# Side-chain swaps in a nanobody against an aldolase

The target was 2,4-dihydroxyhept-2-ene-1,7-dioic acid aldolase from Alphaproteobacteria, possibly a single domain of it.

Target sequence: METRLKSSATIPTTEAQRYMVQLCKHFGHKVPATFEGQEGRITFEMGEAAMRASPETLMIISQAADPEGLGRLEQVMASHLKRFAFREPDLAVDWRRGA

Starting nanobody, numbered sequentially like the target: QVQLQESGGGLVEAGGSLRLSCLGSGLTGPLDVMGWFRQAPGKEREFVASIIFDPGEINYADSVKGRFTISRDNAKNTVYLQMSSLKPEDTAVYYCAGVNKNSPKVWGQGTQVTVSS

Predicted starting complex, target first:
Amino acid sequence: METRLKSSATIPTTEAQRYMVQLCKHFGHKVPATFEGQEGRITFEMGEAAMRASPETLMIISQAADPEGLGRLEQVMASHLKRFAFREPDLAVDWRRGA
Amino acid sequence: QVQLQESGGGLVEAGGSLRLSCLGSGLTGPLDVMGWFRQAPGKEREFVASIIFDPGEINYADSVKGRFTISRDNAKNTVYLQMSSLKPEDTAVYYCAGVNKNSPKVWGQGTQVTVSS
């Protein structure tokens, strides 16, 4: 089966581009990570995270081949985002599985 | 258990300067982000400044930009807040805070800064 599992989160924040760039720079020391303009992409062994920053939201789409890999990717992205969002201690990441 | 201890607070005249220090102890690993918050009497705690150790990004609240400078020790668990051009509005208890990958945010006990007219 060639279908990849997806999960998405839309995070309300006015710091979306700052966080996207921080995430890409942080992980780029270990895995392929790129960003350009309002979009970013990080390629992990277990899957891929794509990000889009707007003035009021950060959207993250995580993709993986199986549910366990997707869950790990969700956790990695959310935990790092929450640490980088130091000034926004109440920031929440709510994942929606599927499309 | 991680503990943070602030020092360097005190009474200073408007226009003066103070340098706050925050030393981490009891650490089982490095903190990833450290920074400062403050709380004036009757007000909510507000963000002042932060530094993310990798990639080394610094952020300031608008009210302190150009007057305050956050920096860190190369040992990674010590930060400083250099405060210049102090105003009476800067009077508050200043709290150091830090976070790592697997822990809730850790807070210091606070140090009082009082700026007199």

All structures and effects of sequence changes described here were computed predictions, not measurements.

## Trial 1: p.Ser50Lys and p.Pro55Val

Both swaps fell in the binder's CDR2. The starting design, the first incumbent, had no reliable docked position, so neither old residue had assignable contacts. The pair was predicted to impair binding and was dropped. The variant also failed to dock convincingly, leaving no contacts to explain the result.

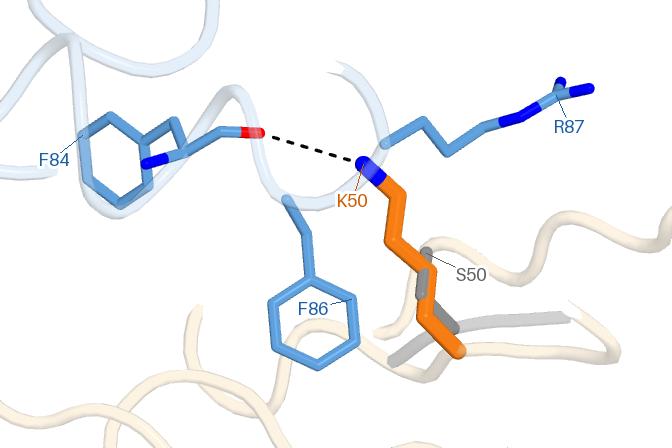
The p.Ser50Lys swap near Phe84, Phe86 and Arg87, with the old side chain gray, the new one orange and target residues blue. Each close-up shows one of several predicted models, with close polar atoms joined by dashes; a bond that most other predictions lack is treated as absent in the text.

## Trial 2: p.Asp32Ala and p.Lys105Arg

These swaps changed CDR1 and CDR3 of the starting design, again with no known contacts to lose. Predicted affinity rose sharply, and the variant became the incumbent.

A defined complex emerged, in which binder Arg105 hydrogen-bonded to the backbone of target Phe86 and lay against Phe86 and Pro89. Arginine's flat guanidinium group can both donate hydrogen bonds and stack on rings, which may have suited this site. Binder Ala32 made no consistent contact, but removing the aspartate could also have mattered.

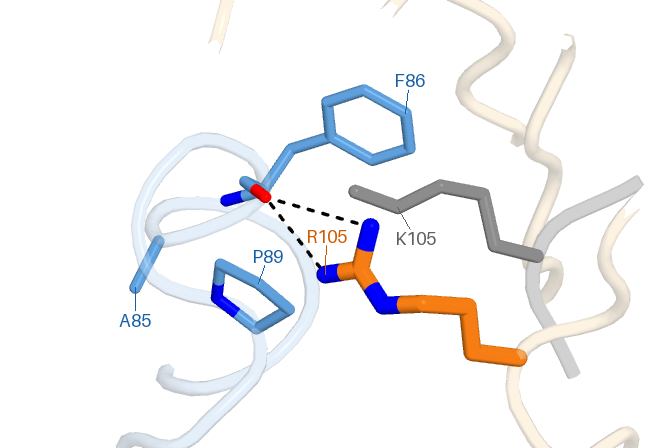
The p.Lys105Arg swap with target Ala85, Phe86 and Pro89.

## Trial 3: p.Ser50Tyr, p.Ile52Pro and p.Arg105Tyr

Binder Ser50 had rested on target Phe86 and binder Ile52 on target Phe84, while Arg105 held Phe86 and Pro89. The variant was expected to be a much weaker binder and was discarded. It no longer docked reliably. Crowding at position 50, a proline-distorted CDR2 or loss of the guanidinium could each have been responsible.

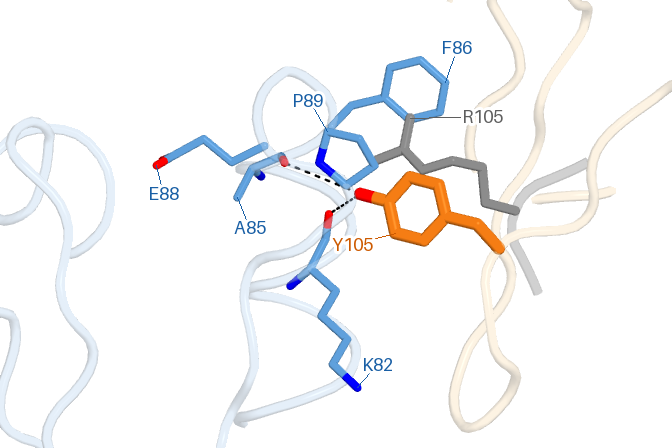
The p.Arg105Tyr swap with target Lys82, Ala85, Phe86, Glu88 and Pro89.

## Trial 4: p.Lys101Tyr and p.Ser103Gly

In CDR3, Lys101 had grazed target Arg83, and Ser103 had no stable partner. The combination was computed to be unfavorable, so the incumbent stood. Binder Tyr101 only brushed target Ser79 and Arg83, and Gly103 found no lasting contact. These marginal contacts did not explain the decline.

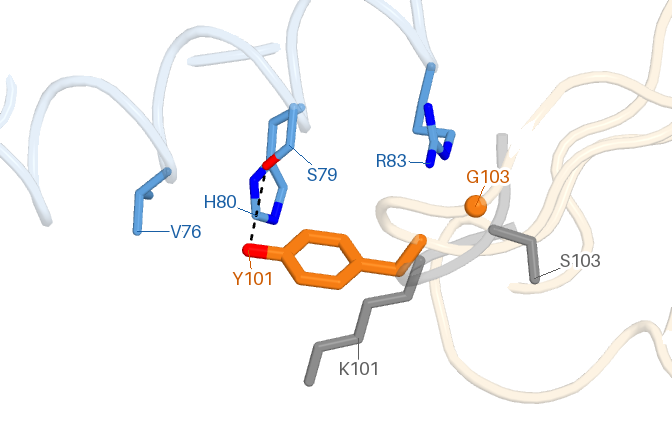
The p.Lys101Tyr and p.Ser103Gly swaps with target Val76, Ser79, His80 and Arg83.

## Trial 5: p.Leu31Ile, p.Asn100Thr and p.Arg105Lys

Binder Leu31, in CDR1, had nestled against target His26, His80, Arg83 and Phe84. Asn100 had skimmed target Arg83, and Arg105 had gripped the Phe86 loop. Predicted affinity fell steeply, and none of the swaps was kept.

The defined complex disappeared. Lysine preserved the charge at position 105, hinting that arginine's shape mattered, although the two new beta-branched residues might equally have disturbed their loops.

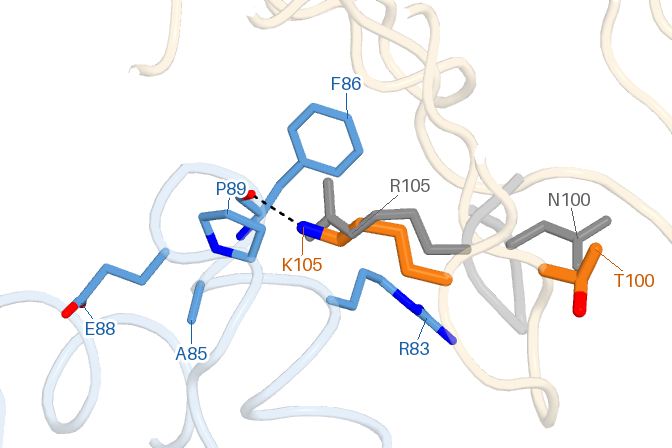
The p.Arg105Lys and p.Asn100Thr swaps with target Arg83, Ala85, Phe86, Glu88 and Pro89.

## Trial 6: p.Ile52Tyr, p.Ser103Gly and p.Pro104Lys

Binder Ile52 had leaned on target Phe84, whereas Ser103 and Pro104 had no persistent contacts. Together the swaps were predicted to improve binding greatly, and all three entered the incumbent.

Binder Tyr52 hydrogen-bonded to the backbone of target Arg83 and Phe84, Gly103 lightly touched target Ser79 and Lys82, and Lys104 remained unengaged. Binder Ala32 now met Arg83, while Leu31 lost its packing on target His26 and Arg83, and binder Glu57 lost a salt bridge to target Arg18. A tyrosine hydroxyl plausibly suited the exposed carbonyls at this helix end, but a more flexible CDR3 may also have contributed.

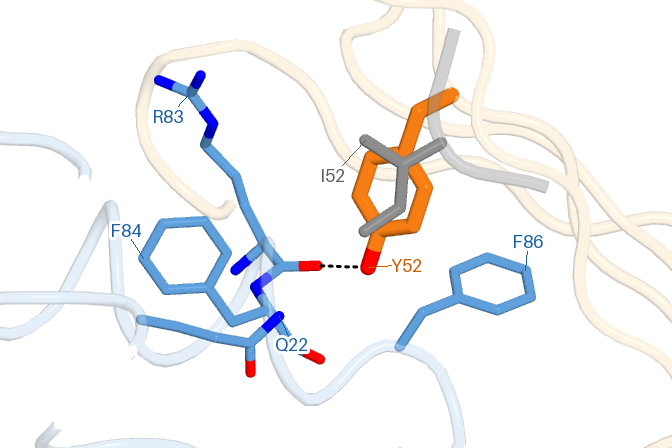
The p.Ile52Tyr swap with target Gln22, Arg83, Phe84 and Phe86.

## Trial 7: p.Ser50Thr

This swap added one methyl group to binder Ser50, which sat against target Phe86. It was predicted to be harmful and was not retained. Threonine still contacted the ring, suggesting that a branched side chain fitted the available space less comfortably.

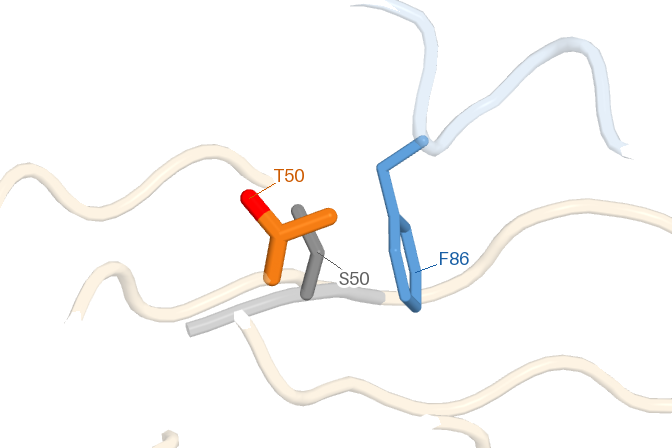
The p.Ser50Thr swap beside target Phe86.

## Trial 8: p.Gly98Asn and p.Gly103Tyr

Both CDR3 glycines had made only glancing contacts, Gly98 with target Phe86 and Gly103 with target Ser79 and Lys82. Replacing them was computed to be highly unfavorable, and the incumbent remained.

Binder Asn98 stayed marginal to Phe86, while Tyr103 settled against target Ser79 and Arg83. The added packing may have been outweighed by a cramped polar group at 98 or by lost backbone freedom.

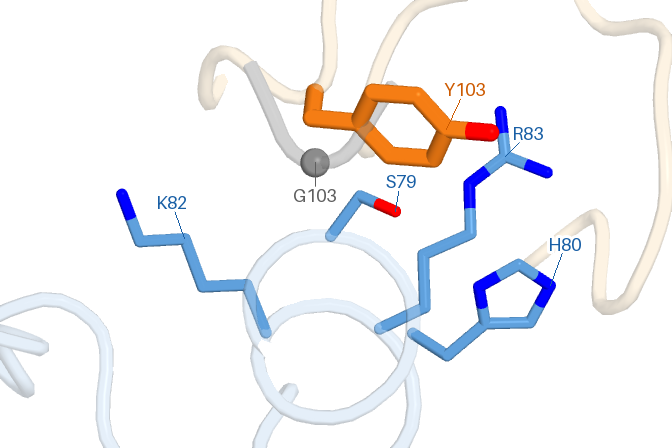
The p.Gly103Tyr swap with target Ser79, His80, Lys82 and Arg83.

## Trial 9: p.Ala32Pro and p.Val99Asn

Binder Ala32 had contacted target Arg83, and Val99 had lain against both Arg83 and Phe86. The resulting design was expected to be a weaker binder and was set aside.

Pro32 kept the Arg83 contact, and Asn99 hydrogen-bonded to the backbone of target Lys82 and Arg83. Binder Tyr52 gained target Gln22 but lost its bond to Arg83, and binder Asp54 bonded to target His26 and His29. Framework Phe37 left target Arg87 and Pro89. The new polar contacts apparently did not repay the lost packing.

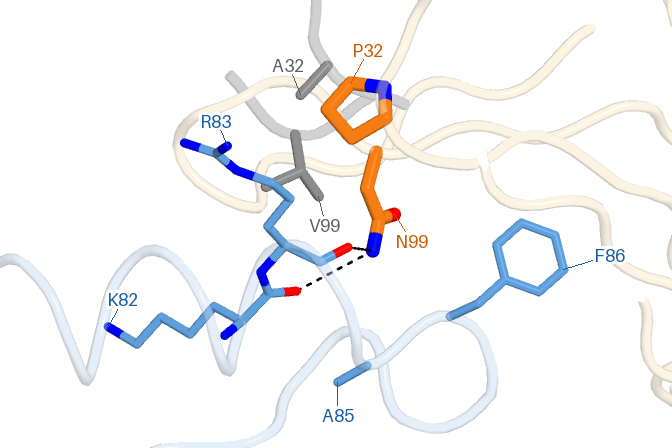
The p.Val99Asn and p.Ala32Pro swaps with target Lys82, Arg83, Ala85 and Phe86.

## Trial 10: p.Val99Asp

Here binder Val99, the partner of target Arg83 and Phe86, was changed alone. Predicted affinity fell a long way, so valine stayed. No credible complex remained. Despite the nearby arginine, the site probably needed a nonpolar surface, since burying a carboxylate against an aromatic ring carries a heavy desolvation cost.

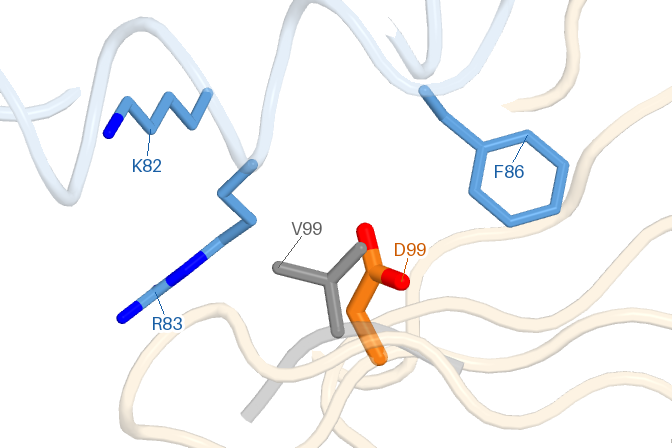
The p.Val99Asp swap with target Lys82, Arg83 and Phe86.

## Trial 11: p.Gly98Ile and p.Val99Gly

Binder Gly98 had bordered target Phe86, and Val99 had covered Phe86 and Arg83. The two swaps were predicted to impair binding and were not adopted.

Ile98 and Gly99 each only brushed Phe86. Binder Lys101 gained packing on Arg83, and Arg105 added bonds to the backbone of target Lys82 and Ala85. Moving the hydrophobic bulk one position along seemingly failed to replace valine's contacts.

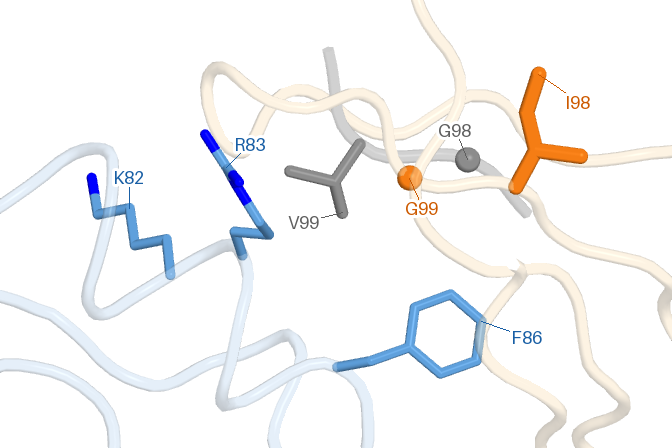
The p.Val99Gly and p.Gly98Ile swaps with target Lys82, Arg83 and Phe86.

## Trial 12: p.Asn100Leu

Binder Asn100 had made only faint contact with target Arg83. The swap was predicted to be helpful, and leucine joined the incumbent.

Leu100 was just as peripheral, but binder Arg105 gained a hydrogen bond to the backbone of target Ala85. The benefit may therefore have come indirectly, through the shape of CDR3.

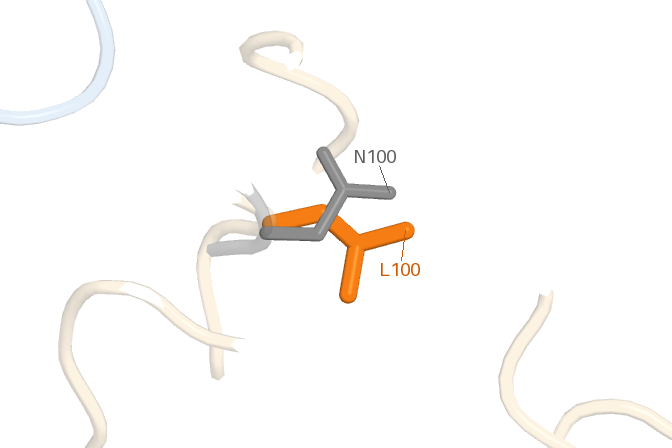
The p.Asn100Leu swap, with no target residue close enough to be drawn.

## Trial 13: p.Val99Glu, p.Asn102Leu and p.Gly103Leu

Binder Val99 had pressed on target Arg83 and Phe86, the backbone of Asn102 had bonded to target Gln75, and Gly103 had skimmed target Ser79 and Lys82. This variant was expected to be a far weaker binder and was dropped. Reliable docking was lost. That echoed the earlier acid at position 99, although the leucines could have shared the blame.

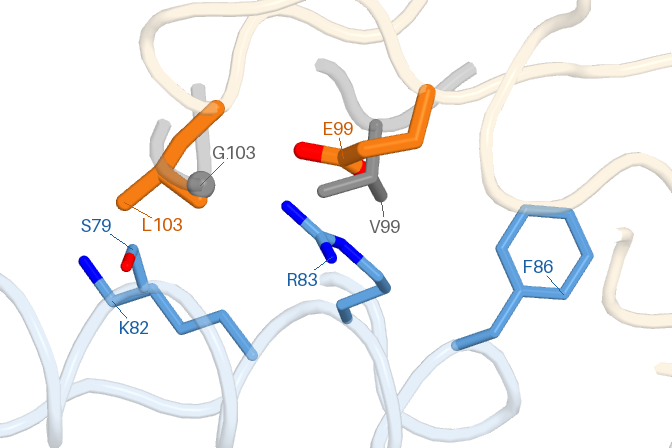
The p.Val99Glu and p.Gly103Leu swaps with target Ser79, Lys82, Arg83 and Phe86.

## Trial 14: p.Gly98Asp

Binder Gly98 had lain at the edge of target Phe86. Aspartate there was predicted to be very harmful, and glycine was retained.

Asp98 still hardly reached the ring. Binder Val99 picked up target Lys82, while Ala32 lost target Arg83. Together with the asparagine and isoleucine variants, this suggested that position 98 accommodated side chains poorly, perhaps especially polar ones.

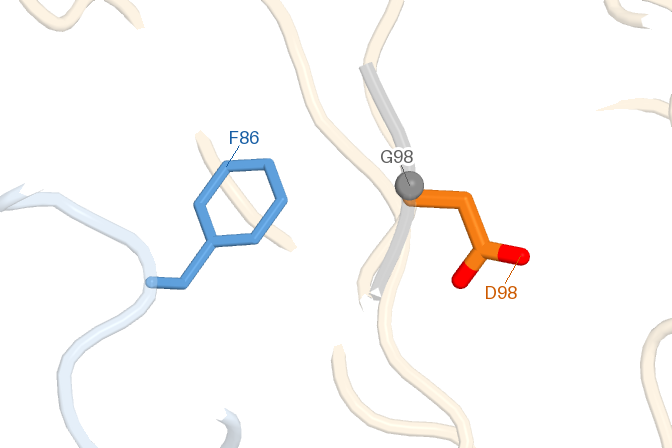
The p.Gly98Asp swap beside target Phe86.

## Trial 15: p.Lys101Asp

The backbone of binder Lys101 had hydrogen-bonded to target Arg83. With the charge reversed, predicted affinity fell, and the incumbent held.

Asp101 formed no salt bridge, lacked the backbone bond and merely grazed target Ser79. As the tyrosine variant had also sat loosely, lysine may have helped to position this stretch of loop.

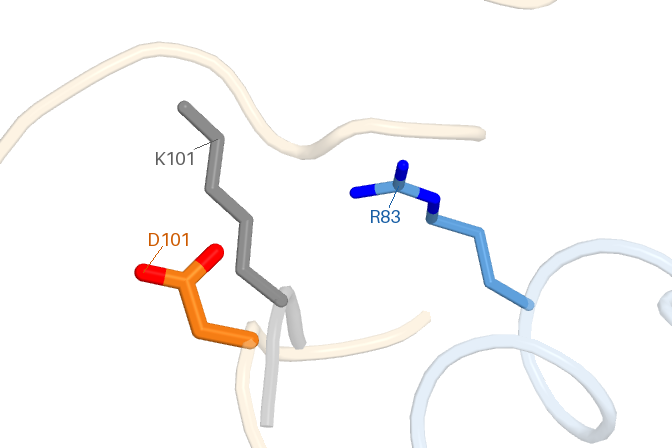
The p.Lys101Asp swap beside target Arg83.

## Trial 16: p.Ala32Glu and p.Tyr52Trp

Binder Ala32 and Tyr52 had both rested on target Arg83, with Tyr52 also bonding to the backbone of Arg83 and Phe84. The pair was computed to be strongly unfavorable and was not carried forward.

Glu32 made a salt bridge with Arg83, but Trp52 only packed against Phe84, and binder Asn102 lost its bond to target Gln75. The salt bridge may have been poor compensation for the hydrogen bonds lost with the tyrosine.

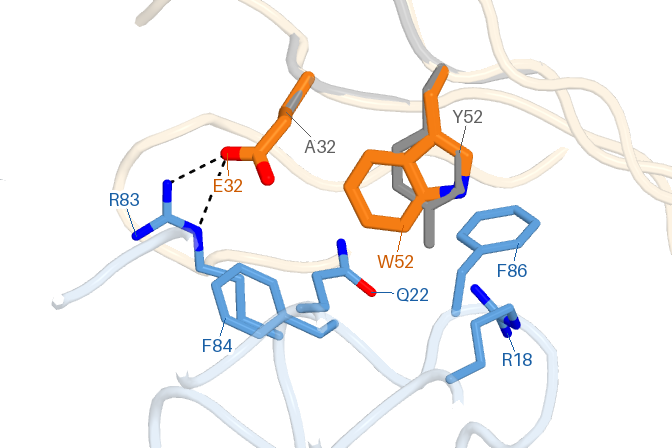
The p.Tyr52Trp and p.Ala32Glu swaps with target Arg18, Gln22, Arg83, Phe84 and Phe86, with the old binder laid onto the new pose.

## Trial 17: p.Gly35Asp

Binder Gly35, in CDR1, had just reached target Phe86. The swap was predicted to impair binding severely, so it was discarded. The model could no longer place the nanobody with confidence. Glycine probably left room for the ring, which aspartate would have confronted with both bulk and charge.

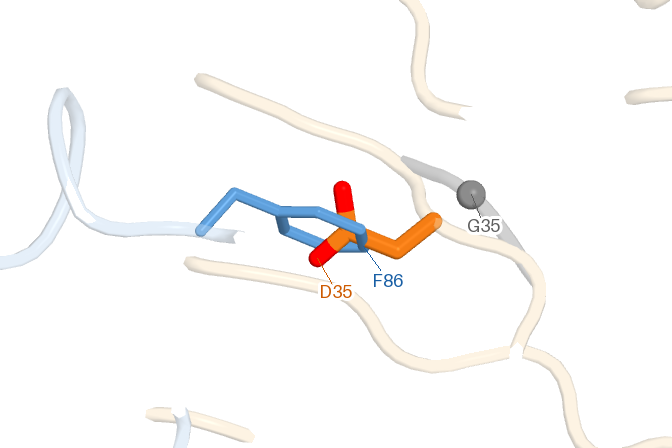
The p.Gly35Asp swap beside target Phe86, with the variant laid onto the earlier design's pose.

## Trial 18: p.Val33Ala, p.Ser50Gly and p.Asn102Leu

Binder Val33 and Ser50 had both lined target Phe86, and Asn102 had made its backbone bond to target Gln75. Predicted affinity fell substantially, leaving the incumbent in place.

Ala33 still met Phe86, but Gly50 scarcely did, and Leu102 only brushed target Gln75 and Ser79. Binder Tyr52 gained Phe86 while losing its bond to target Arg83, and Lys101 packed on that arginine. A looser pocket, the missing hydrogen bonds or both could have accounted for the loss.

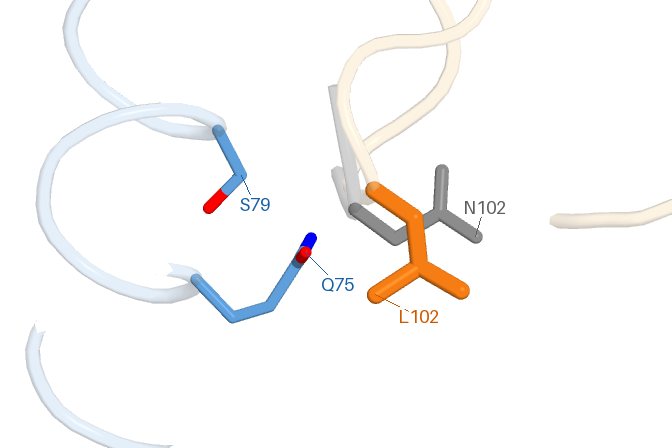
The p.Asn102Leu swap with target Gln75 and Ser79.

## Trial 19: p.Ser50Ile

This swap put a larger, nonpolar side chain in place of binder Ser50, next to target Phe86. It was computed to be unfavorable, and serine stayed.

Ile50 contacted the ring, but binder Tyr52 lost both its hydrogen bond to target Arg83 and its packing there. As with threonine, the site seemed too tight for branching, which here may have displaced the neighboring tyrosine.

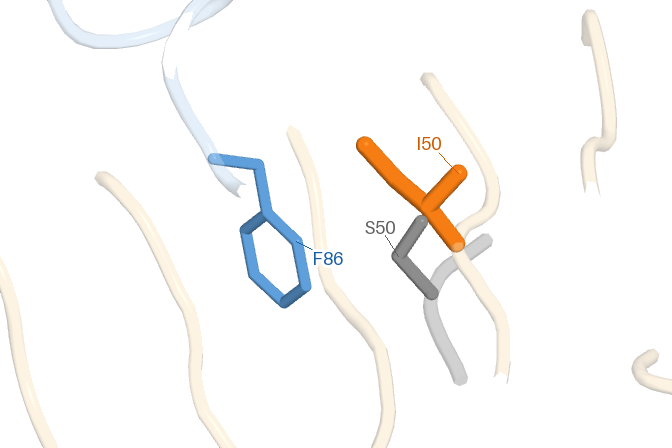
The p.Ser50Ile swap beside target Phe86.

## The best design and what the predictions favored

The trial 12 design was the best overall, carrying p.Asp32Ala, p.Ile52Tyr, p.Asn100Leu, p.Ser103Gly, p.Pro104Lys and p.Lys105Arg. It had a confidently modelled interface and was expected to be a much stronger binder than the start.

Final sequence: QVQLQESGGGLVEAGGSLRLSCLGSGLTGPLAVMGWFRQAPGKEREFVASIYFDPGEINYADSVKGRFTISRDNAKNTVYLQMSSLKPEDTAVYYCAGVLKNGKRVWGQGTQVTVSS

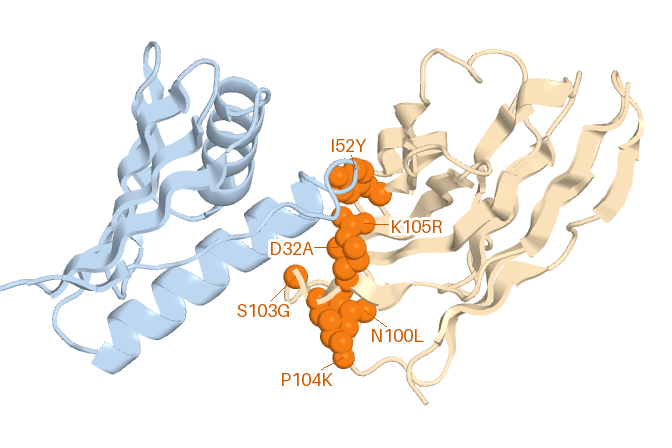
The whole final complex, with the target pale blue, the binder pale orange and side chains that differ from the start as orange spheres.

The predictions favored a snug, mostly nonpolar pocket around target Phe86, lined by binder Val33, Phe37, Phe47, Ser50, Ala97, Val99 and Arg105. Serine fared best at 50, valine at 99, and glycine at the bordering positions 35 and 98. The framework extended this surface, with Phe37 and Phe47 on target Arg87, Phe37 and Trp107 on target Pro89, and Arg45 salt-bridged to target Asp90, though no trial varied these residues.

The favored designs also offered hydrogen-bond donors to the target's exposed backbone: Tyr52 for Arg83 and Phe84, and Arg105 for Ala85 and Phe86. Neither residue was tested alone. Binder Ala32, Tyr52 and Val99 packed against target Arg83, while the backbones of Lys101 and Asn102 bonded to target Arg83 and Gln75, respectively, apparently aided by Leu100 shaping the loop.

The predictions argued against enlarging position 50, stripping nonpolar packing from position 99, or adding acids merely because the target carried lysine and arginine nearby. Aspartate at 35, 98 or 99, beside target Phe86, was especially disfavored.